Client: My target is a RidA family protein from Actinomycetes: MLGRVTIERSNPPALHATPGYHHVTKIRADELVMLAGQCPLQPSGELAKGGLTGQTEQVIQNILVALDAAGATPTDVVRTVIYVASPVREQLSAVWTQLNESPLAPAFTSASTLLGVAQLGFPGQLVEIDVTAAL

The starting design is a 77-residue minibinder: SAFMRYMVRLFDIMNDDMDFEAAEAILRAIDDEEKADRMYERLAEMRDWLEANPDEESEELAEFVERLMERLAELRQ

A model of the two together, with the target as the first chain:
Amino acid sequence: MLGRVTIERSNPPALHATPGYHHVTKIRADELVMLAGQCPLQPSGELAKGGLTGQTEQVIQNILVALDAAGATPTDVVRTVIYVASPVREQLSAVWTQLNESPLAPAFTSASTLLGVAQLGFPGQLVEIDVTAAL
Amino acid sequence: SAFMRYMVRLFDIMNDDMDFEAAEAILRAIDDEEKADRMYERLAEMRDWLEANPDEESEELAEFVERLMERLAELRQ
């Protein structure tokens, strides 16, 4: 393998403290792995039950499957964007906590964005996550 | 925190099966005025959002949220 993958995560001292992500993720890599936005649909195409908590668990599992299929692991993730369909800020915090307590947790040490949105694409959908990895 | 767990459970019920009896049990577990005020505010935020974004699904959920807000107010008397 000619190139070496490097992923450098840093928090410049002039920026605010974060709850686990890094302000800057700098990479040198051979491949960029971009997942489609991962939705809380089961393999059958049905929306996962259990409200936001259950949907977030399904998205975690779907991301793990997609990363594995691409030959990547959660530590290879360099960018995430997390969309939560809720006006209640604490539900966004609850999603962040759930993600960081899951097998996907290393992914959220990268450059990450957490947003509340009015709606997502599938009926009843409460969460969606964009993931980019580097190999 | 206990409040975060109550809020998460309540909102999961709201966005899953709208089981009022299960939701009421969570409201009854709230044991101080600060937590009750916070829960009322979170429910009001949801109600206001649903009113701003009306459709058939949001109308039913808005009614459920209103019932919870009324029940919470009753429990605090």

Where does it sit?

Consultant: Binder helix 1 lies across the target's G50 to T53 stretch and reaches V88, E90, Q91 and L126. Helix 3 covers the target's loop residues P87, V88 and A118, and offers R38 and R42 to the target's E90. All structures and rankings here are computed, and no experiment supports them. Each variant is compared with the parent sequence, meaning the best design so far.

Client: What do F11I and R42Y do together?

Consultant: The variant ranks far worse, and no reliable pose is predicted. In the parent, F11 rests against the target's V88 and Q91, while R42 touches V88 and forms a salt bridge with E90. Removing the first ring or the second residue's charge could matter, as could tyrosine's bulk.

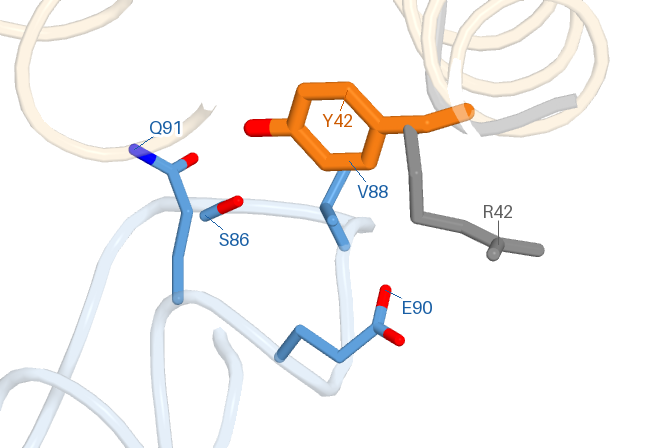
R42Y overlaid on the parent's pose near target V88 and E90, with the old side chain gray, the new one orange and target residues blue. Here and below, any dashes link polar atoms that lie close in one sampled model; some don't hold up in repeat predictions, and the text doesn't count them.

Client: How about F3Y with D12M?

Consultant: This is a far poorer predicted binder, with no dependable placement. F3 has no lasting target contact, but D12 hydrogen-bonds to the target's T53 and the backbone of L52 and T53. Methionine cannot replace that network, making it the likelier cause.

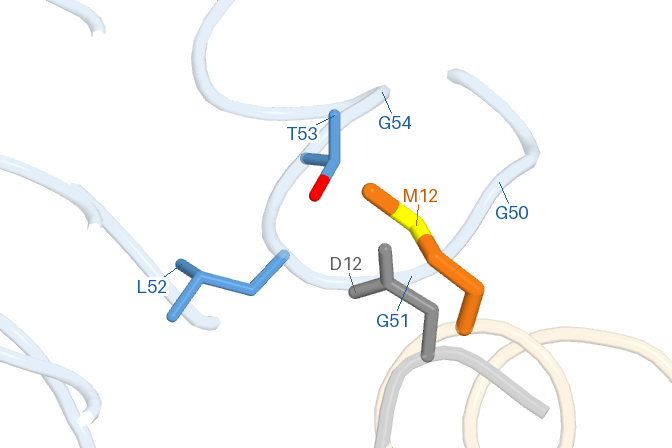
D12M overlaid on the parent's pose, beside target G51, L52 and T53.

Client: And F3W alone?

Consultant: It ranks far worse, and its pose is uncertain. Since F3 has no steady hold on the target to lose, the contacts don't explain this.

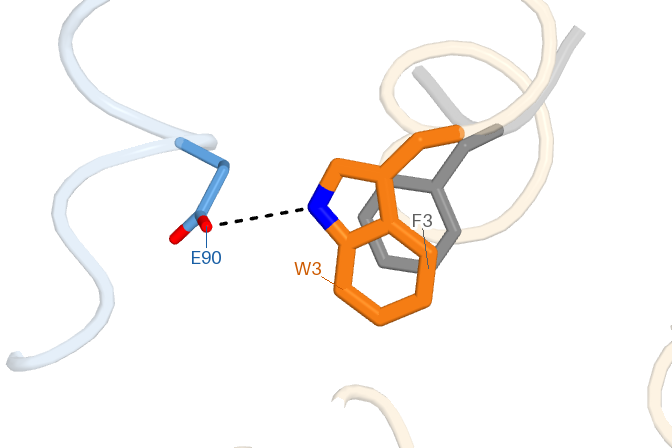
F3W near target E90.

Client: What about D16E, W49F and A62L?

Consultant: They are expected to reduce affinity sharply, leaving no credible complex. The parent's D16 hydrogen-bonds to the target's G50 backbone, W49 lies against the target's P87 and A118, and A62 sits off the interface in helix 4. A longer acid or smaller ring might fit less well, but neither is tested alone.

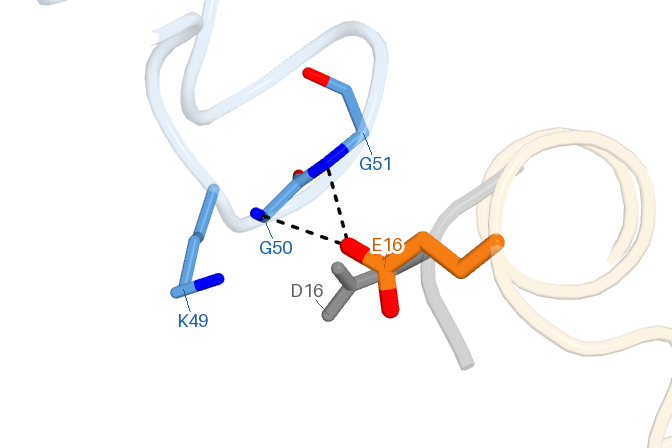
D16E beside target K49, G50 and G51.

Client: How do F3L, F11Q and R42K fare?

Consultant: They rank far worse, with the binder's position unresolved. Lysine keeps the charge that faces the target's E90, though with fewer hydrogen-bonding options. Glutamine replaces the ring against the target's V88 with a polar group. Any of the three mutations could contribute.

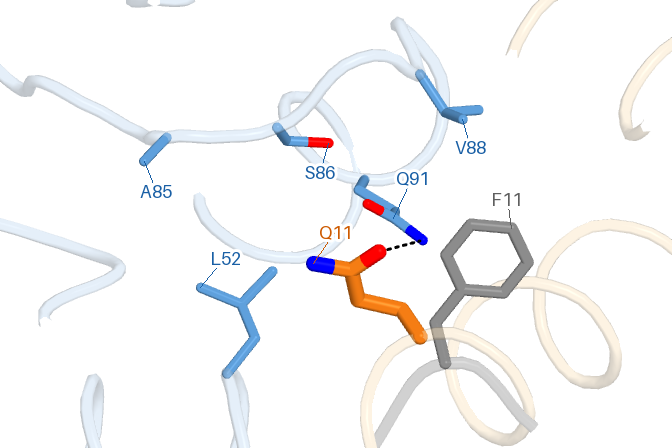
F11Q near target L52, V88 and Q91.

Client: What if F11Q comes with F3R?

Consultant: That gives a much poorer predicted binder, again without a trustworthy pose. R42 is intact here, which suggests that F11's fit against the target's V88 and Q91 matters, although the mutation at position 3 clouds that inference.

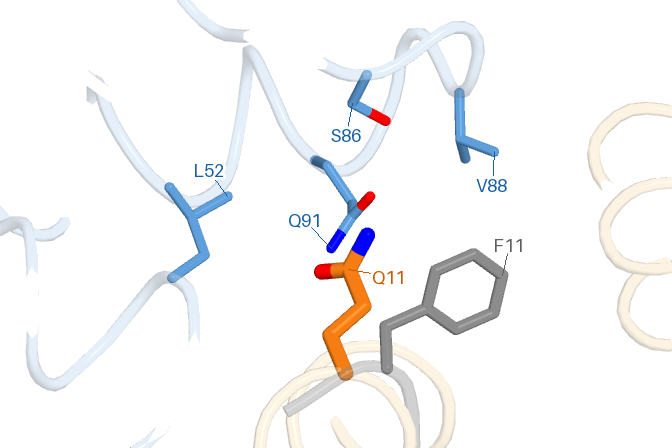
F11Q overlaid on the parent's pose, near target V88 and Q91.

Client: What does R42F do by itself?

Consultant: It ranks far worse and cannot be placed with confidence. Phenylalanine cannot form arginine's salt bridge to the target's E90, and a rigid ring may fit poorly beside V88, where the parent has a flexible chain.

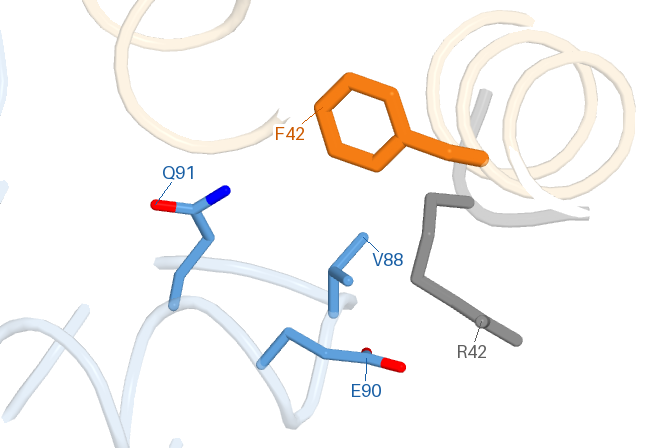
R42F beside target V88, E90 and Q91.

Client: And D12N with E45D?

Consultant: A large drop in affinity is expected, and no convincing pose emerges. E45 only grazes the target's P87 and V88, so suspicion falls on D12. Asparagine has a similar shape, but may accept hydrogen bonds from the target's L52 and T53 backbone less well than a charged carboxylate.

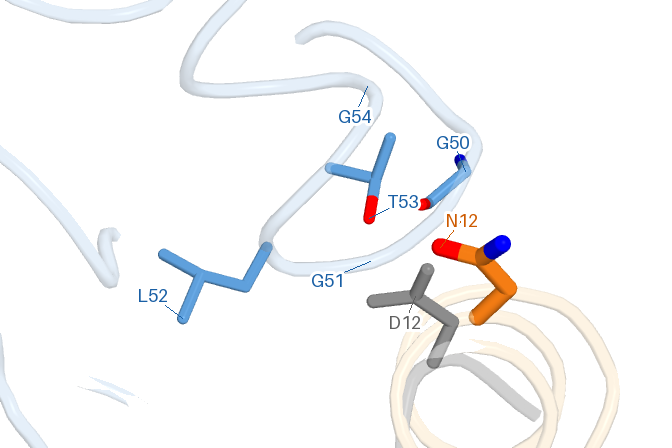
D12N overlaid on the parent's pose, beside target G51, L52 and T53.

Client: What happens with N15Q and R42L?

Consultant: This variant ranks better and becomes the parent sequence. N15 simply touches the target's L126, whereas the longer Q15 also hydrogen-bonds to Q91 and the L52 backbone. L42 gives up the salt bridge but nestles against the target's V88 and E90. Elsewhere, D12 loses the target's G51, and E45 ends up near the like-charged E90. The new hydrogen bonds plausibly outweigh these costs, though the two mutations aren't separated.

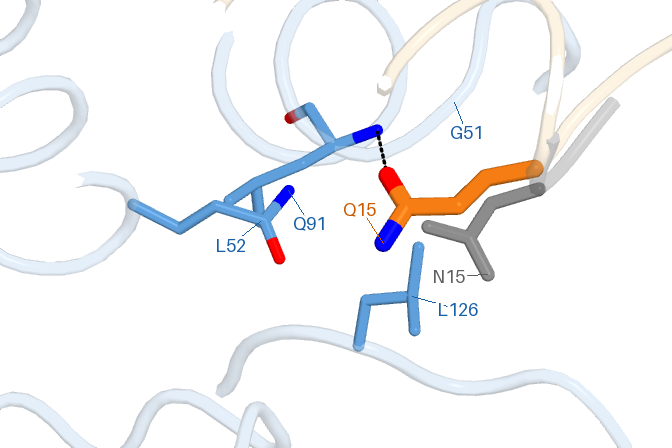
N15Q among target L52, Q91 and L126.

Client: How about D16A, L42I and M46L?

Consultant: Together they make a far poorer predicted binder, whose pose is unreliable. Alanine shortens the side chain touching the target's G50, and the other two mutations alter the branching against P87, V88 and E90. Hydrophobicity alone seems insufficient, but the cause can't be pinned down.

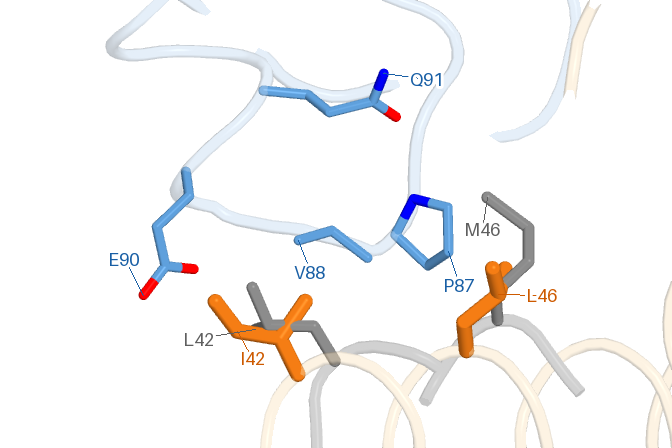
M46L and L42I beside target P87, V88 and E90.

Client: What about M46Y?

Consultant: It is expected to enhance affinity greatly, and it is carried forward. Tyrosine meets the target's P87 and V88 just as methionine does, but its neighbors gain. D16 hydrogen-bonds to the target's G50 backbone, W49 reaches the target's A85, and E45 settles onto P87, away from E90. Aromatic rings suit proline surfaces, so this one may seat the whole binder more snugly.

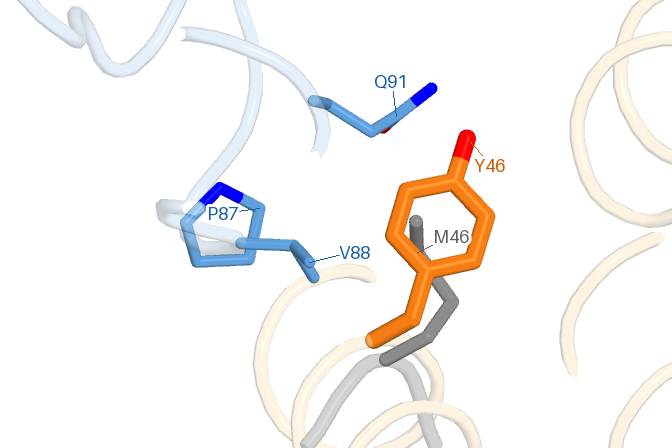
M46Y beside target P87, V88 and Q91.

Client: And D16G?

Consultant: That ranks worse. Glycine loses both the contact with the target's G50 and the hydrogen bond to its backbone, and it may also loosen helix 1.

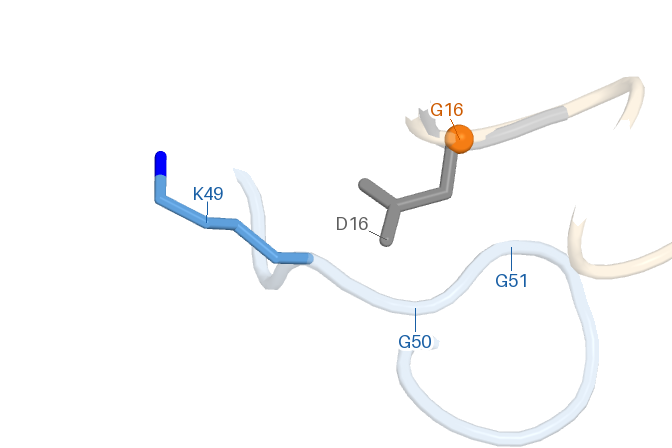
D16G near target K49, G50 and G51.

Client: How do R38K and E45W do?

Consultant: The pair is expected to reduce affinity substantially. K38 loses R38's salt bridge to the target's E90, while W45 touches P87 just as glutamate does. M4, D16 and L42 also lose interactions with the target's E90, G50 and V88, respectively. Lysine's shorter reach or tryptophan's bulk could be responsible.

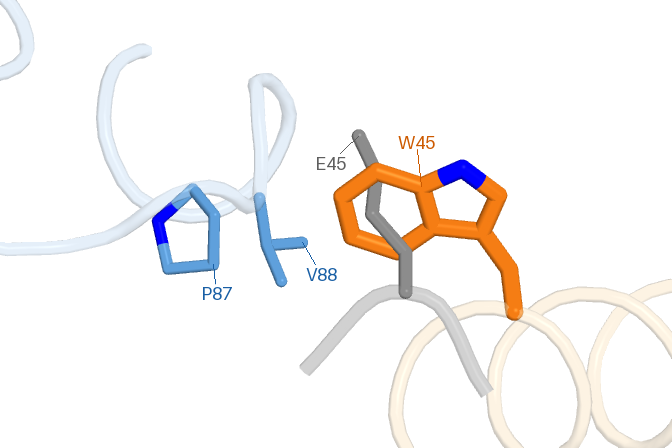
E45W beside target P87 and V88.

Client: What does Q15R do?

Consultant: It ranks far worse. Arginine still touches the target's L126 but loses the hydrogen bonds to L52 and Q91. M4 gains the target's A94, yet E45 leaves P87 and W49 leaves A85 and S86. The site appears to suit glutamine's length and its amide, which both donates and accepts hydrogen bonds.

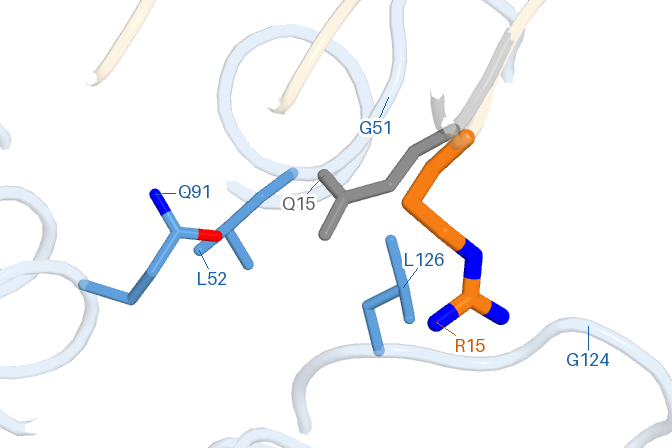
Q15R among target L52, Q91 and L126.

Client: What about L42E, N53H and P54L?

Consultant: The result is a much poorer predicted binder. E42 keeps leucine's contacts but puts a negative charge beside the target's E90, and repulsion is the likely problem. M7 loses the target's E90 and Q91, and W49 loses S86. Binder loop positions 53 and 54 have little or no target contact before or after, though they could affect the fold.

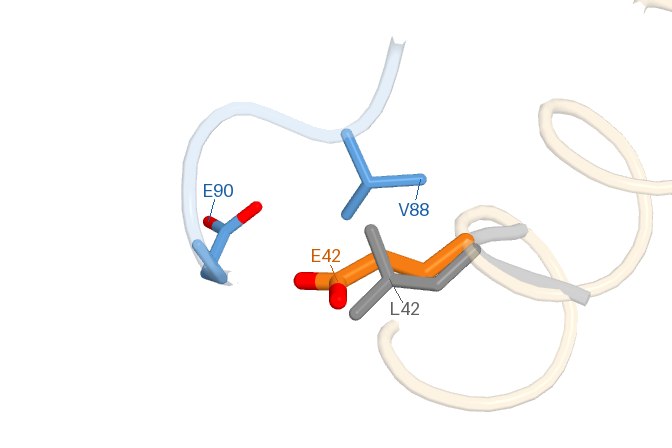
L42E beside target V88 and E90.

Client: And F3W, L42R and E45M together?

Consultant: They rank better, giving a new parent sequence. W3 reaches the target's E90, which F3 does not. R42 restores the salt bridge to E90 while still touching V88, and M45 replaces an acid with a nonpolar chain spanning the target's P87 and V88. Credit can't be divided, but F3W alone ranks far worse in the starting design, so its effect seems to depend on context.

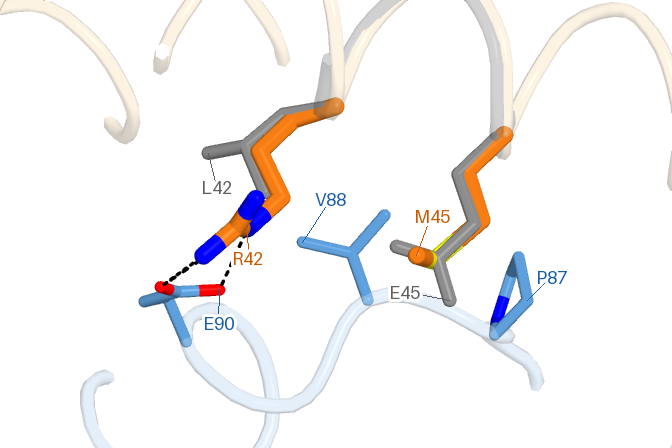
L42R and E45M beside target P87, V88 and E90.

Client: How do D16Q and W49F compare?

Consultant: This variant ranks worse. Q16 keeps the hydrogen bond to the target's G50 and adds contact with its K49. F49 covers the same target residues as tryptophan: A85, S86, P87 and A118. However, Q15 loses its hydrogen bond to the target's Q91, which may account for the decline, along with the smaller ring.

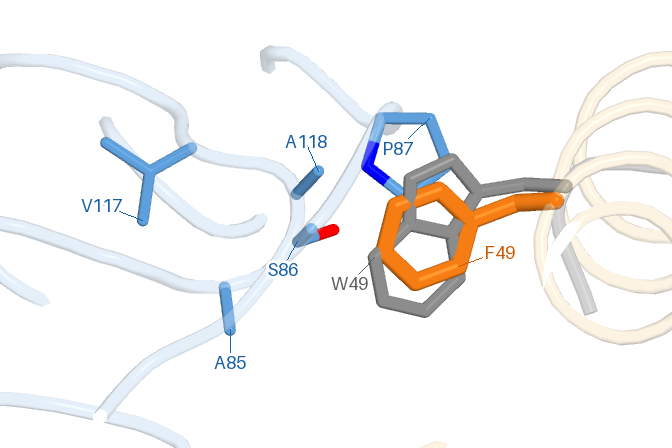
W49F beside target A85, S86, P87 and A118.

Client: What about V8Q with M45N?

Consultant: Predicted affinity falls steeply. V8 only brushes the target's T53 and A94, whereas Q8 hydrogen-bonds to T53, and M4 gains A94. But the short, polar N45 leaves the target's V88 and scarcely reaches P87. R38 loses its salt bridge, R42 loses V88 and M7 loses Q91. The gains apparently cannot offset that loosening.

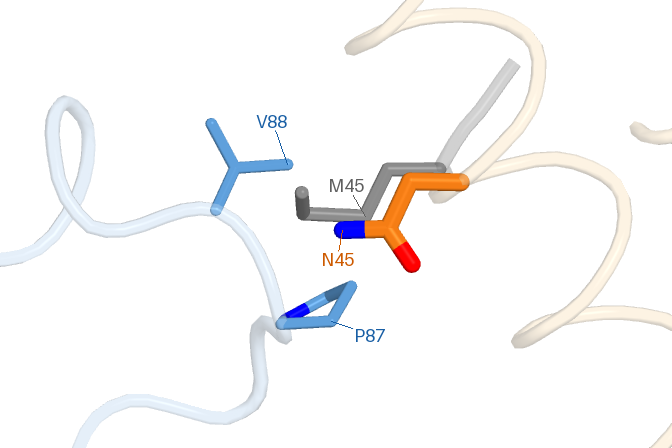
M45N near target P87 and V88.

Client: Which design comes out best overall?

Consultant: The one carrying F3W, N15Q, E45M and M46Y, with arginine back at position 42. It ranks far better than the start and has a confidently predicted interface.

Its sequence is: SAWMRYMVRLFDIMQDDMDFEAAEAILRAIDDEEKADRMYERLAMYRDWLEANPDEESEELAEFVERLMERLAELRQ

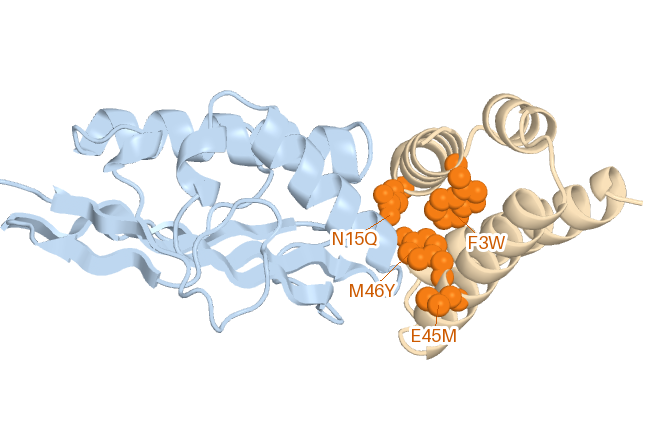
The final complex, with the target pale blue, the binder pale orange and side chains that differ from the start as orange spheres.

Client: So what does this target want from a binder?

Consultant: The predictions favor short polar side chains facing the target's G50 to T53 backbone. That means aspartate at binder positions 12 and 16, with glutamine at 15 bridging the target's L52 and Q91. Around the target's P87 and V88, they favor aromatic and nonpolar surfaces: F11, M45, Y46 and W49, with tyrosine at 46 the clearest single gain. The target's E90 is best met by R38 and R42, with W3, M4 and M7 alongside, although leucine is workable at 42.

The predictions disfavor arginine at 15, glycine at 16 and phenylalanine at 42. Less certainly, because these mutations come in combinations, they argue against an acid at 42, a short polar residue at 45, and replacing F11, D12, R38 or W49, even with something chemically similar.